# A nanobody against a DUF169 domain-containing protein

The surface this nanobody covers is a patch of loops and helices on a DUF169 domain-containing protein from Methanobacteriaceae. A proline-containing loop runs through the patch, with hydrophobic and charged side chains on either side. All structures here are computed, as are the binding effects judged from them, and nothing is measured.

Target sequence: MINITKFPEYSQIIKEKLNLETSPVAVKLFQNEEDAKKYLKKTEKQTMHCKSIIEAGHGKSGYGTKNEIGCKFGAMDLGLTPMSEELLTGNNFNNMNVTSSVSSGKHLIDQVPKMPHEIEAIGYAPLECAEYMPDVVIIVGQPRQIFDLIRANTHLLGDMIHSDFGGTQSFCGDITVKPYLTKKPSISFGCMGSHMAAGFKPDNIVMGIPTEIIDTIVESLNIVTQPPKR

Starting nanobody: QVQLVESGGGLVQAGGSLRLSCAASGFTDNRLDTAWYRQAPGKEREWVAAILYADGATKYADSVKGRFTISRDNAKNTVYLQMNSLKPEDTAVYYCYVWNRSSYWGQGTQVTVSA

Predicted complex (target, then binder):
């Protein structure tokens, strides 16, 4: 059973062992906005899911609805807005030169992880500040720092991380939705929106960890960051 | 080849019941996150219900809570939508949606609820 009262300790361990400048971020998908209001204040008007996560790593808590989360593809992936035929045709990806054709655009967007159900709000807080049970814990760092989280994930059961890379819809699809659905961690390099508009640094990567395994990740992190046994 | 085959649609009077089926085949594994959507003429496609593979959680739109029940038979790779106490506003084409490494949509089945 995951215990929220341990989150300040977990955040401290993760930050110290990985030498992170930012906090792990507790992300929760709220089916009803009223439940988010119990823990969080609504964020400022226009933001993005990736931007909200990056800002929460720097100490800013809040929640957003479809009215605050402005990335239309990200909002659809997260279940904040309906599955839109306009966004699913591949026309947008072809028109933006993301893909060379409408059919390759459709092939790409179909593969992006998407919530099969709707939600009304998404909550963000530094892990040490979260008073709600998150669905995913998200960590931003340099590849060498995330490498030790990969080692922690492998340590107990030998599990490898399975991630897919399309260069699009990263923090929303690959890092939030996929771990939420699969209960397995996922890693991404971001997307153009996260790099250009959310402050995601070019030398960073991001990992999403389903909350169900955070105890194990932290325990194993303490072990794998020690020198090898003789 | 991946296929989603919906069945069970039809015409029914208000207050009646229908059971929709979505039979999935051709997937390399059976870890299917499945949902039902519906689309009335001139409206956007609207989410109705979902059943998640990993924990078996079921989710419902407010407009159908207490009237519709989603369930899954893993041995048959089939998801059902039991629709009770049907209302004319439930009239729509109902689509099966599956997430499994990609998005898949069925062709849809018409449900018509007469007053």
């Amino acid at each position: 059973m995951i215990n929220i009262t341990k989150f300040p300790e977990y955040s401290q361990i993760i930050k110290e062992k990985l030498n992170l400048e930012t906090s792990p971020v507790a992300v929760k998908l709220f089916q009803n906005e009223e439940d988010a209001k119990k823990y969080l204040k609504k964020t400022e008007k226009q933001t993005m899911h990736c931007k909200s996560i990056i800002e929460a790593g720097h100490g800013k808590s809040g929640y957003g609805t479809k009215n605050e989360i402005g990335c239309k593809f990200g909002a659809m992936d997260l279940g904040l807005t309906p599955m839109s035929e306009e966004l699913l045709t591949g026309n947008n990806f072809n028109n933006m030169n993301v893909t060379s054709s409408v059919s390759s655009g459709k092939h790409l967007i179909d593969q992006v992880p998407k919530m099969p159900h709707e939600i009304e709000a998404i909550g963000y807080a530094p892990l040490e500040c979260a008073e709600y049970m998150p669905d995913v814990v998200i960590i931003v760092g340099q590849p060498r720092q995330i490498f030790d989280l990969i080692r922690a994930n492998t340590h107990l059961l030998g599990d490898m991380i399975h991630s897919d890379f399309g260069g699009t819809q990263s923090f929303c699809g690959d890092i939030t939705v996929k771990p939420y659905l699969t209960k397995k961690p996922s890693i991404s390099f971001g997307c153009m929106g996260s790099h250009m508009a959310a402050g995601f640094k070019p030398d960073n990567i991001v990992m999403g960890i389903p909350t169900e395994i955070i105890d194990t990740i932290v325990e194993s992190l303490n072990i794998v960051t020690q020198p090898p046994k003789r | 080849q991946v296929q989603l085959v919906e069945s069970g649609g039809g015409l029914v009077q208000a207050g009646g019941s229908l059971r929709l089926s979505c039979a999935a085949s051709g997937f390399t594994d059976n870890r299917l996150d499945t949902a039902w959507y519906r689309q009335a003429p001139g409206k956007e496609r609207e989410w109705v219900a979902a059943i998640l593979y990993a924990d078996g959680a079921t989710k419902y739109a407010d407009s159908v809570k207490g009237r519709f029940t989603i369930s899954r038979d893993n041995a048959k790779n089939t998801v059902y939508l039991q629709m009770n106490s049907l209302k004319p506003e439930d009239t729509a084409v109902y689509y099966c949606y599956v997430w499994n490494r990609s998005s898949y949509w069925g062709q849809g089945t018409q449900v018509t609820v007469s007053a």

Numbering is sequential along each chain and follows no antibody scheme. At the start, the binder's CDR3 lies along target D110 to K114, its CDR2 reaches H117, Y180 and K183, and its framework meets M83, E85 and P116 to E118. Each variant is built on, and compared with, the best design so far, called the reference.

## The CDR2 edge

D55Y seems to diminish affinity sharply in the prediction. Binder D55 only grazes target K183, and with tyrosine there the complex has no reliable pose. The aspartate may offer a useful negative charge near the lysine, or the ring may be too bulky, but so faint a contact settles neither. The starting design remains the reference.

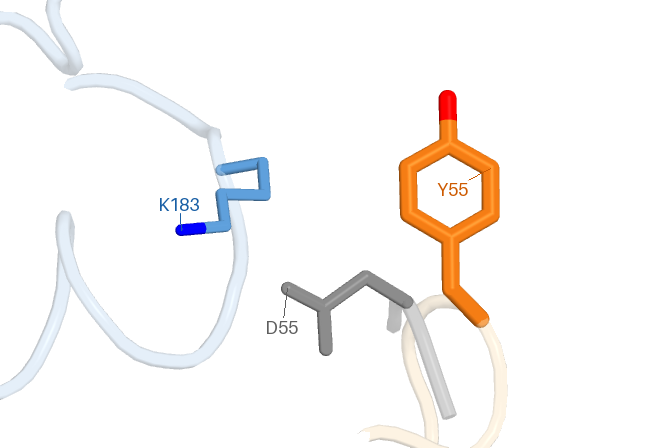
D55Y overlaid on the earlier pose near target K183, with the old side chain gray, the new one orange and target residues blue. Throughout, dashed lines are the polar contacts of just the one model drawn; the text follows the consensus of the predictions, so the two can differ.

## CDR3 along target D110, and CDR1

Against the reference, S103Q is predicted to make a far poorer binder. Binder S103 packs against target D110, pairs with it backbone to backbone, and makes further hydrogen bonds to the D110 backbone and to K114. The glutamine variant cannot be placed with confidence. Its longer side chain probably does not fit where the two backbones run so close, and serine stays.

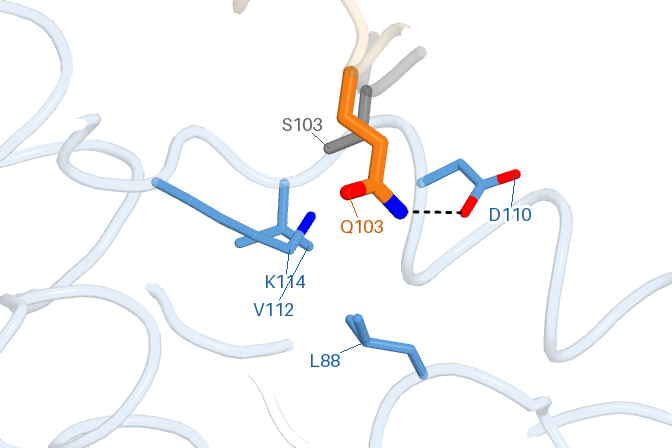
S103Q with target L88, D110, V112 and K114.

Carrying R31D+S102Y, the binder is expected to bind better than the reference. In CDR1, R31 only brushes target T182, and D31 has no lasting contact. In CDR3, S102 hydrogen-bonds to the target D110 backbone and packs against Q111. Y102 gives up that bond for one to H107, and lies against H107, D110 and Q111. Elsewhere, binder Y37 gains a hydrogen bond to the target P116 backbone, and the binder Y60 backbone gains one to target Q31.

A broad ring with a polar tip plausibly suits this helical surface, though neither mutation is tested alone. The pair is carried forward in the new reference.

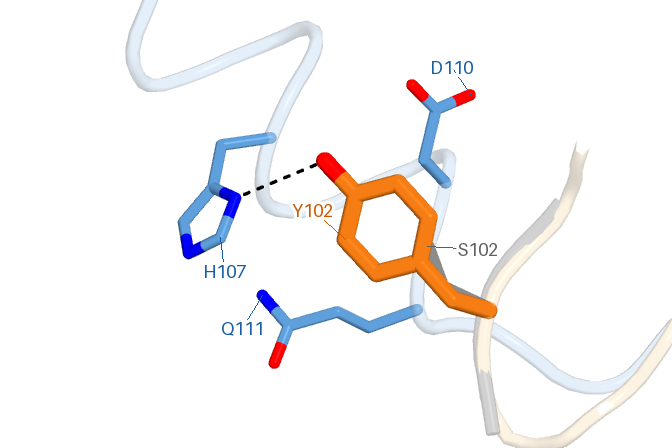
S102Y with target H107, D110 and Q111.

The computed verdict on S103E is strongly detrimental. The serine's bonds to target D110 and K114 again give way to an uncertain pose, although glutamate could in principle pair with the lysine. Since neutral glutamine fares badly too, length is a likelier shared cause than charge. The reference keeps S103.

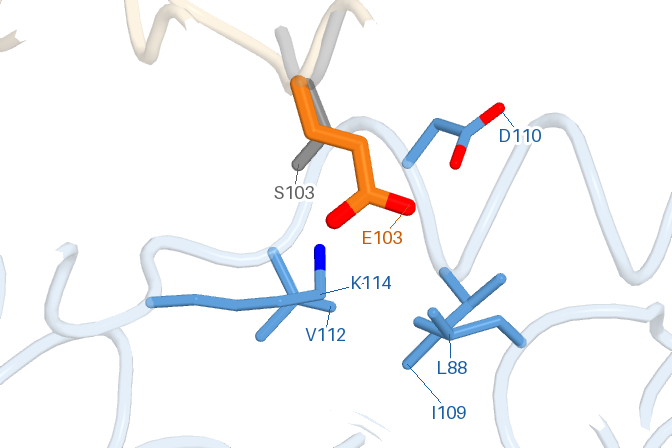
S103E overlaid on the earlier pose, with target L88, I109, D110, V112 and K114.

## CDR2 facing target Y180 and L181

Y53W seems to leave predicted affinity about intact. Neither tyrosine nor tryptophan at this binder position holds a steady contact with the target, so the larger ring has nothing evident to add. The bond from binder Y37 to the target P116 backbone disappears, and the reference is unchanged.

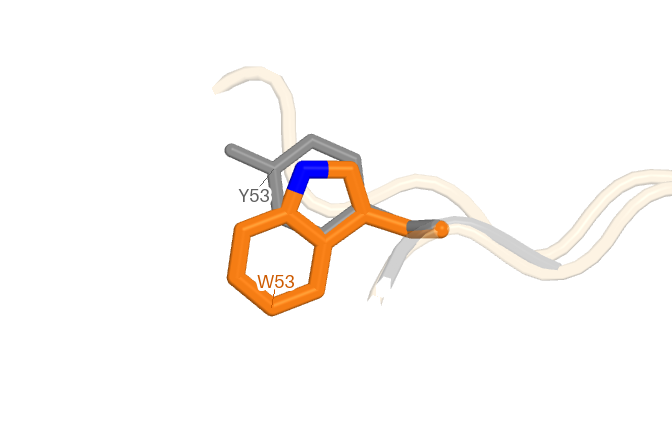
Y53W, with no target residue close enough to be drawn.

Against the reference, L52I is predicted to give a much unchanged binder. Binder L52 packs against target P116 and Y180, whereas the isoleucine meets Y180 and L181. Binder A54 picks up target T182 and D55 settles against K183, while Y37 loses its bond to P116 and Y97 loses its packing there. These shifts appear to cancel, and L52 is retained.

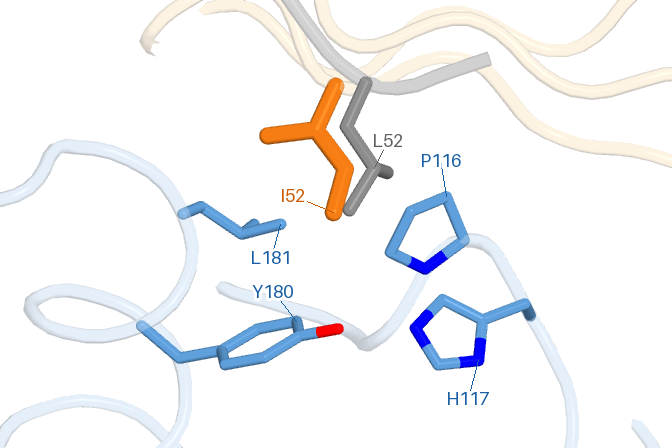
L52I with target P116, H117, Y180 and L181.

## Around target P116 and H117

With K59T+R101T, the modelled binder binds far worse than the reference. Binder K59 rests against target H117, and R101 makes only glancing contact with Q111. The variant has no dependable pose. Threonine may be too short to reach the histidine, but the two mutations also remove two positive charges, and their effects cannot be separated. Neither is kept.

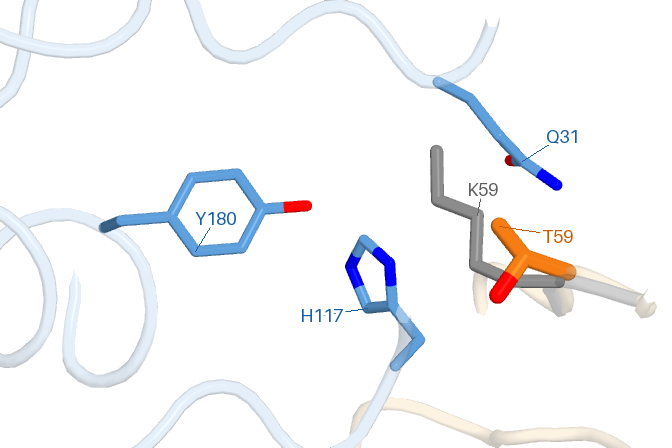
K59T overlaid on the earlier pose, with target Q31, H117 and Y180.

A50Y+Y97T is computed to be highly detrimental. Binder A50 packs against target P116, and Y97 against both M83 and P116, but no convincing complex emerges after the change. A tyrosine at 50 could crowd the proline, while a threonine at 97 would offer the methionine much less surface. Either could account for the result, and the reference stands.

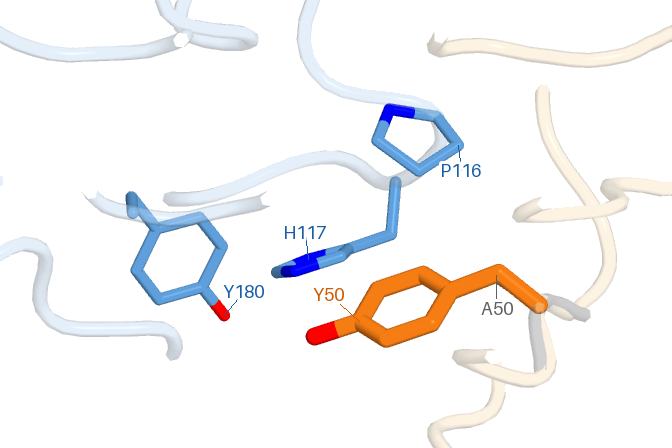
A50Y overlaid on the earlier pose, with target P116, H117 and Y180.

D33I+A35L seems to diminish modelled affinity greatly. Binder D33 touches target L181 and A35 touches P116, and the variant's placement is uncertain. Both new side chains are hydrophobic, like those target residues, so matching chemistry is apparently not enough. Leucine may overfill the space beside the proline, or the aspartate may help shape CDR1. The pair is dropped.

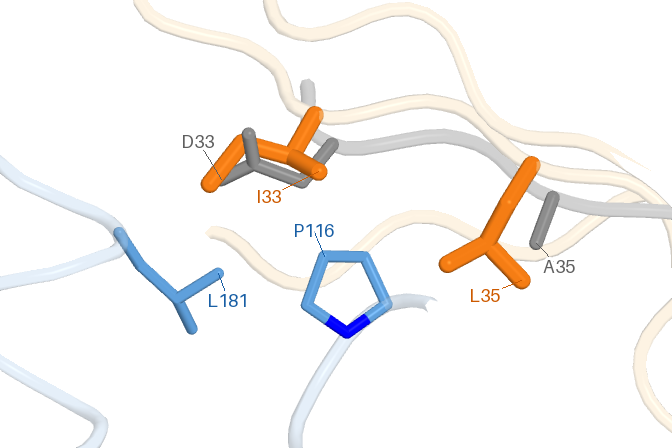
D33I+A35L with target P116 and L181.

## CDR1 and the neighboring loops

Against the reference, L32Y is predicted to yield a better binder. Neither residue at binder position 32 makes steady contact with the target, and the changes all lie elsewhere. Binder D33 moves from target L181 to P116, E44 gains a hydrogen bond to the E85 backbone, and W99 gains one to the Q111 backbone. Binder Y37 loses its bond to P116, and L52 loses its packing there.

The effect looks indirect, perhaps a change in how CDR1 sits, and the contacts do not establish its cause. L32Y joins the reference.

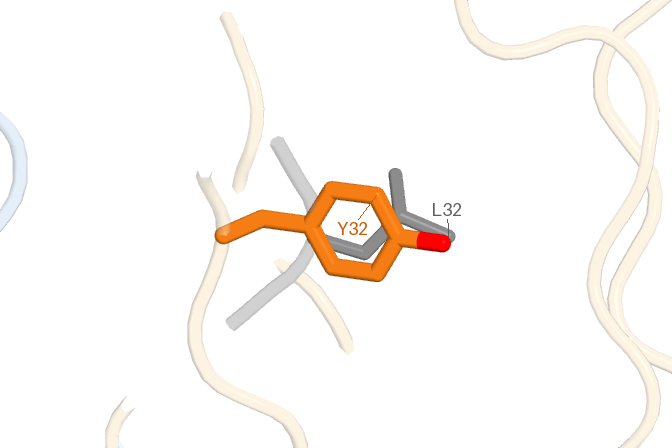
L32Y, with no target residue near enough to be shown.

Carrying A50D+K59R, the binder is expected to bind much worse than the reference. Binder A50 lies against target P116 and K59 against H117, and the mutated complex has no trustworthy pose. Aspartate would press a charge against the nonpolar proline ring. As with tyrosine at 50, it may also simply take too much room. However, K59 changes as well, so the blame is unassigned and both original residues stay.

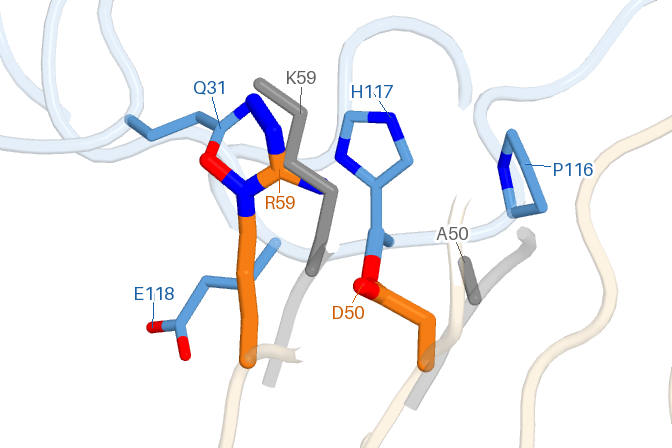
A50D+K59R with target Q31, P116, H117 and E118.

The predicted verdict on A54G+W99H is severely detrimental. Binder A54 packs against target K183. W99 hydrogen-bonds to the backbone of target Q111 and V112, and packs against both as well as P113, K178 and L181. The variant cannot be positioned reliably. Histidine probably cannot cover the surface that tryptophan spans, though glycine also removes a methyl group and could loosen CDR2. The reference does not change.

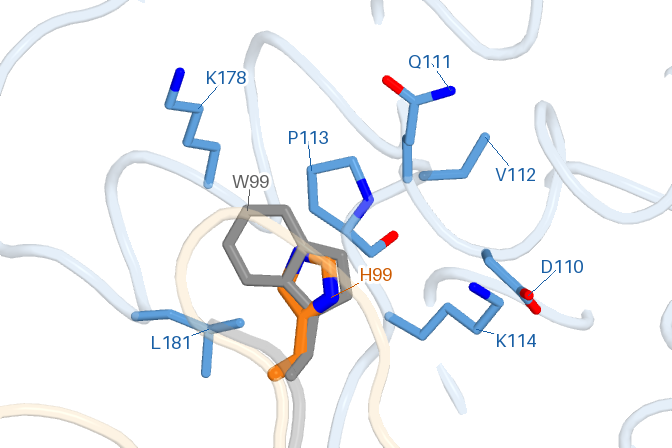
W99H with target D110 to K114, K178 and L181.

D33G+A35K seems, by computation, to weaken affinity a great deal. Binder D33 and A35 both pack against target P116 in this reference, and the variant leaves the pose unresolved. Glycine removes one side chain, while lysine puts a long, charged one where a methyl group sat. Crowding at 35 would fit the leucine result too, but so would the loss of D33. Neither mutation is adopted.

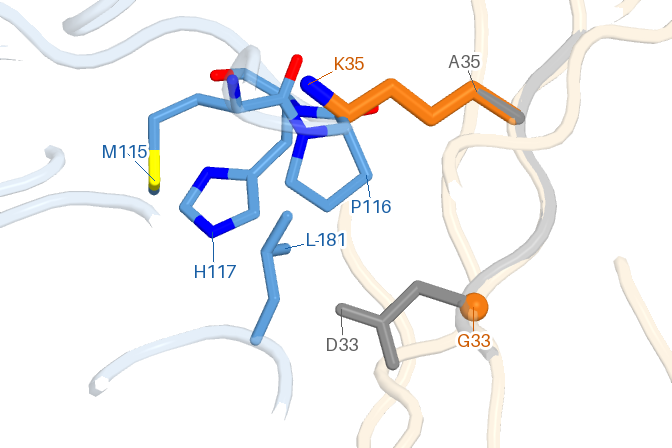
D33G+A35K overlaid on the earlier pose, with target M115, P116, H117 and L181.

## CDR2 beside target L181 to K183

Against the reference, which now contains Y32, Y53W is predicted to make a better binder. Binder Y53 just skims target L181 and T182, whereas W53 hydrogen-bonds to the L181 backbone and packs against T182 and K183. Tryptophan offers both an NH donor and a wide face for packing.

The same mutation is about neutral before L32Y, which suggests that Y32 helps bring position 53 within reach of the target. W53 is kept.

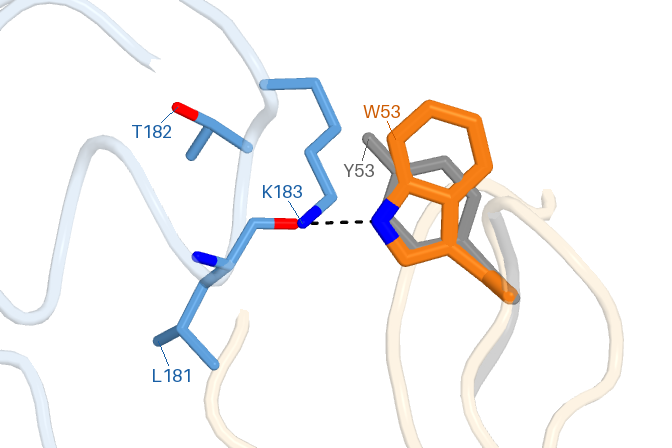
Y53W with target L181, T182 and K183.

## What this surface asks of a binder

The best design overall carries R31D+L32Y+Y53W+S102Y. It is predicted to bind far better than the start, with a confidently modelled interface.

Final nanobody: QVQLVESGGGLVQAGGSLRLSCAASGFTDNDYDTAWYRQAPGKEREWVAAILWADGATKYADSVKGRFTISRDNAKNTVYLQMNSLKPEDTAVYYCYVWNRYSYWGQGTQVTVSA

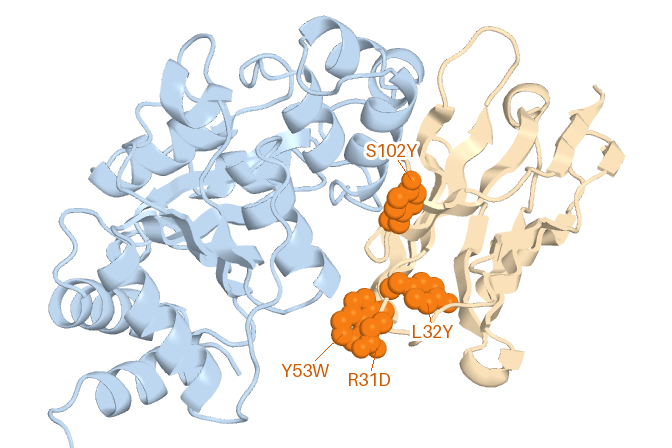
The whole final complex, with the target pale blue, the binder pale orange and the side chains that differ from the start as orange spheres.

The predictions favor a CDR3 that follows target H107 to K114 closely. Binder position 103 suits a small serine that hydrogen-bonds to D110 and K114, with large aromatics nearby: W99 across Q111 to P113 and L181, and Y102 against H107. Target P116 is met by the compact binder residues D33, A35 and A50, with W47 bonding to its backbone and K59 resting on neighboring H117. Binder Y37, Y97 and W105 surround target M83. At the L181 to K183 edge, tryptophan is favored at binder position 53 when Y32 is present, while position 52 accepts leucine or isoleucine in the one setting tested.

The clearest changes to avoid are glutamine or glutamate at binder position 103 and tyrosine at 55. The predictions also argue against enlarging or charging A35 and A50, shrinking Y97 or W99, and replacing D33 or K59, although all of that evidence comes from paired mutations.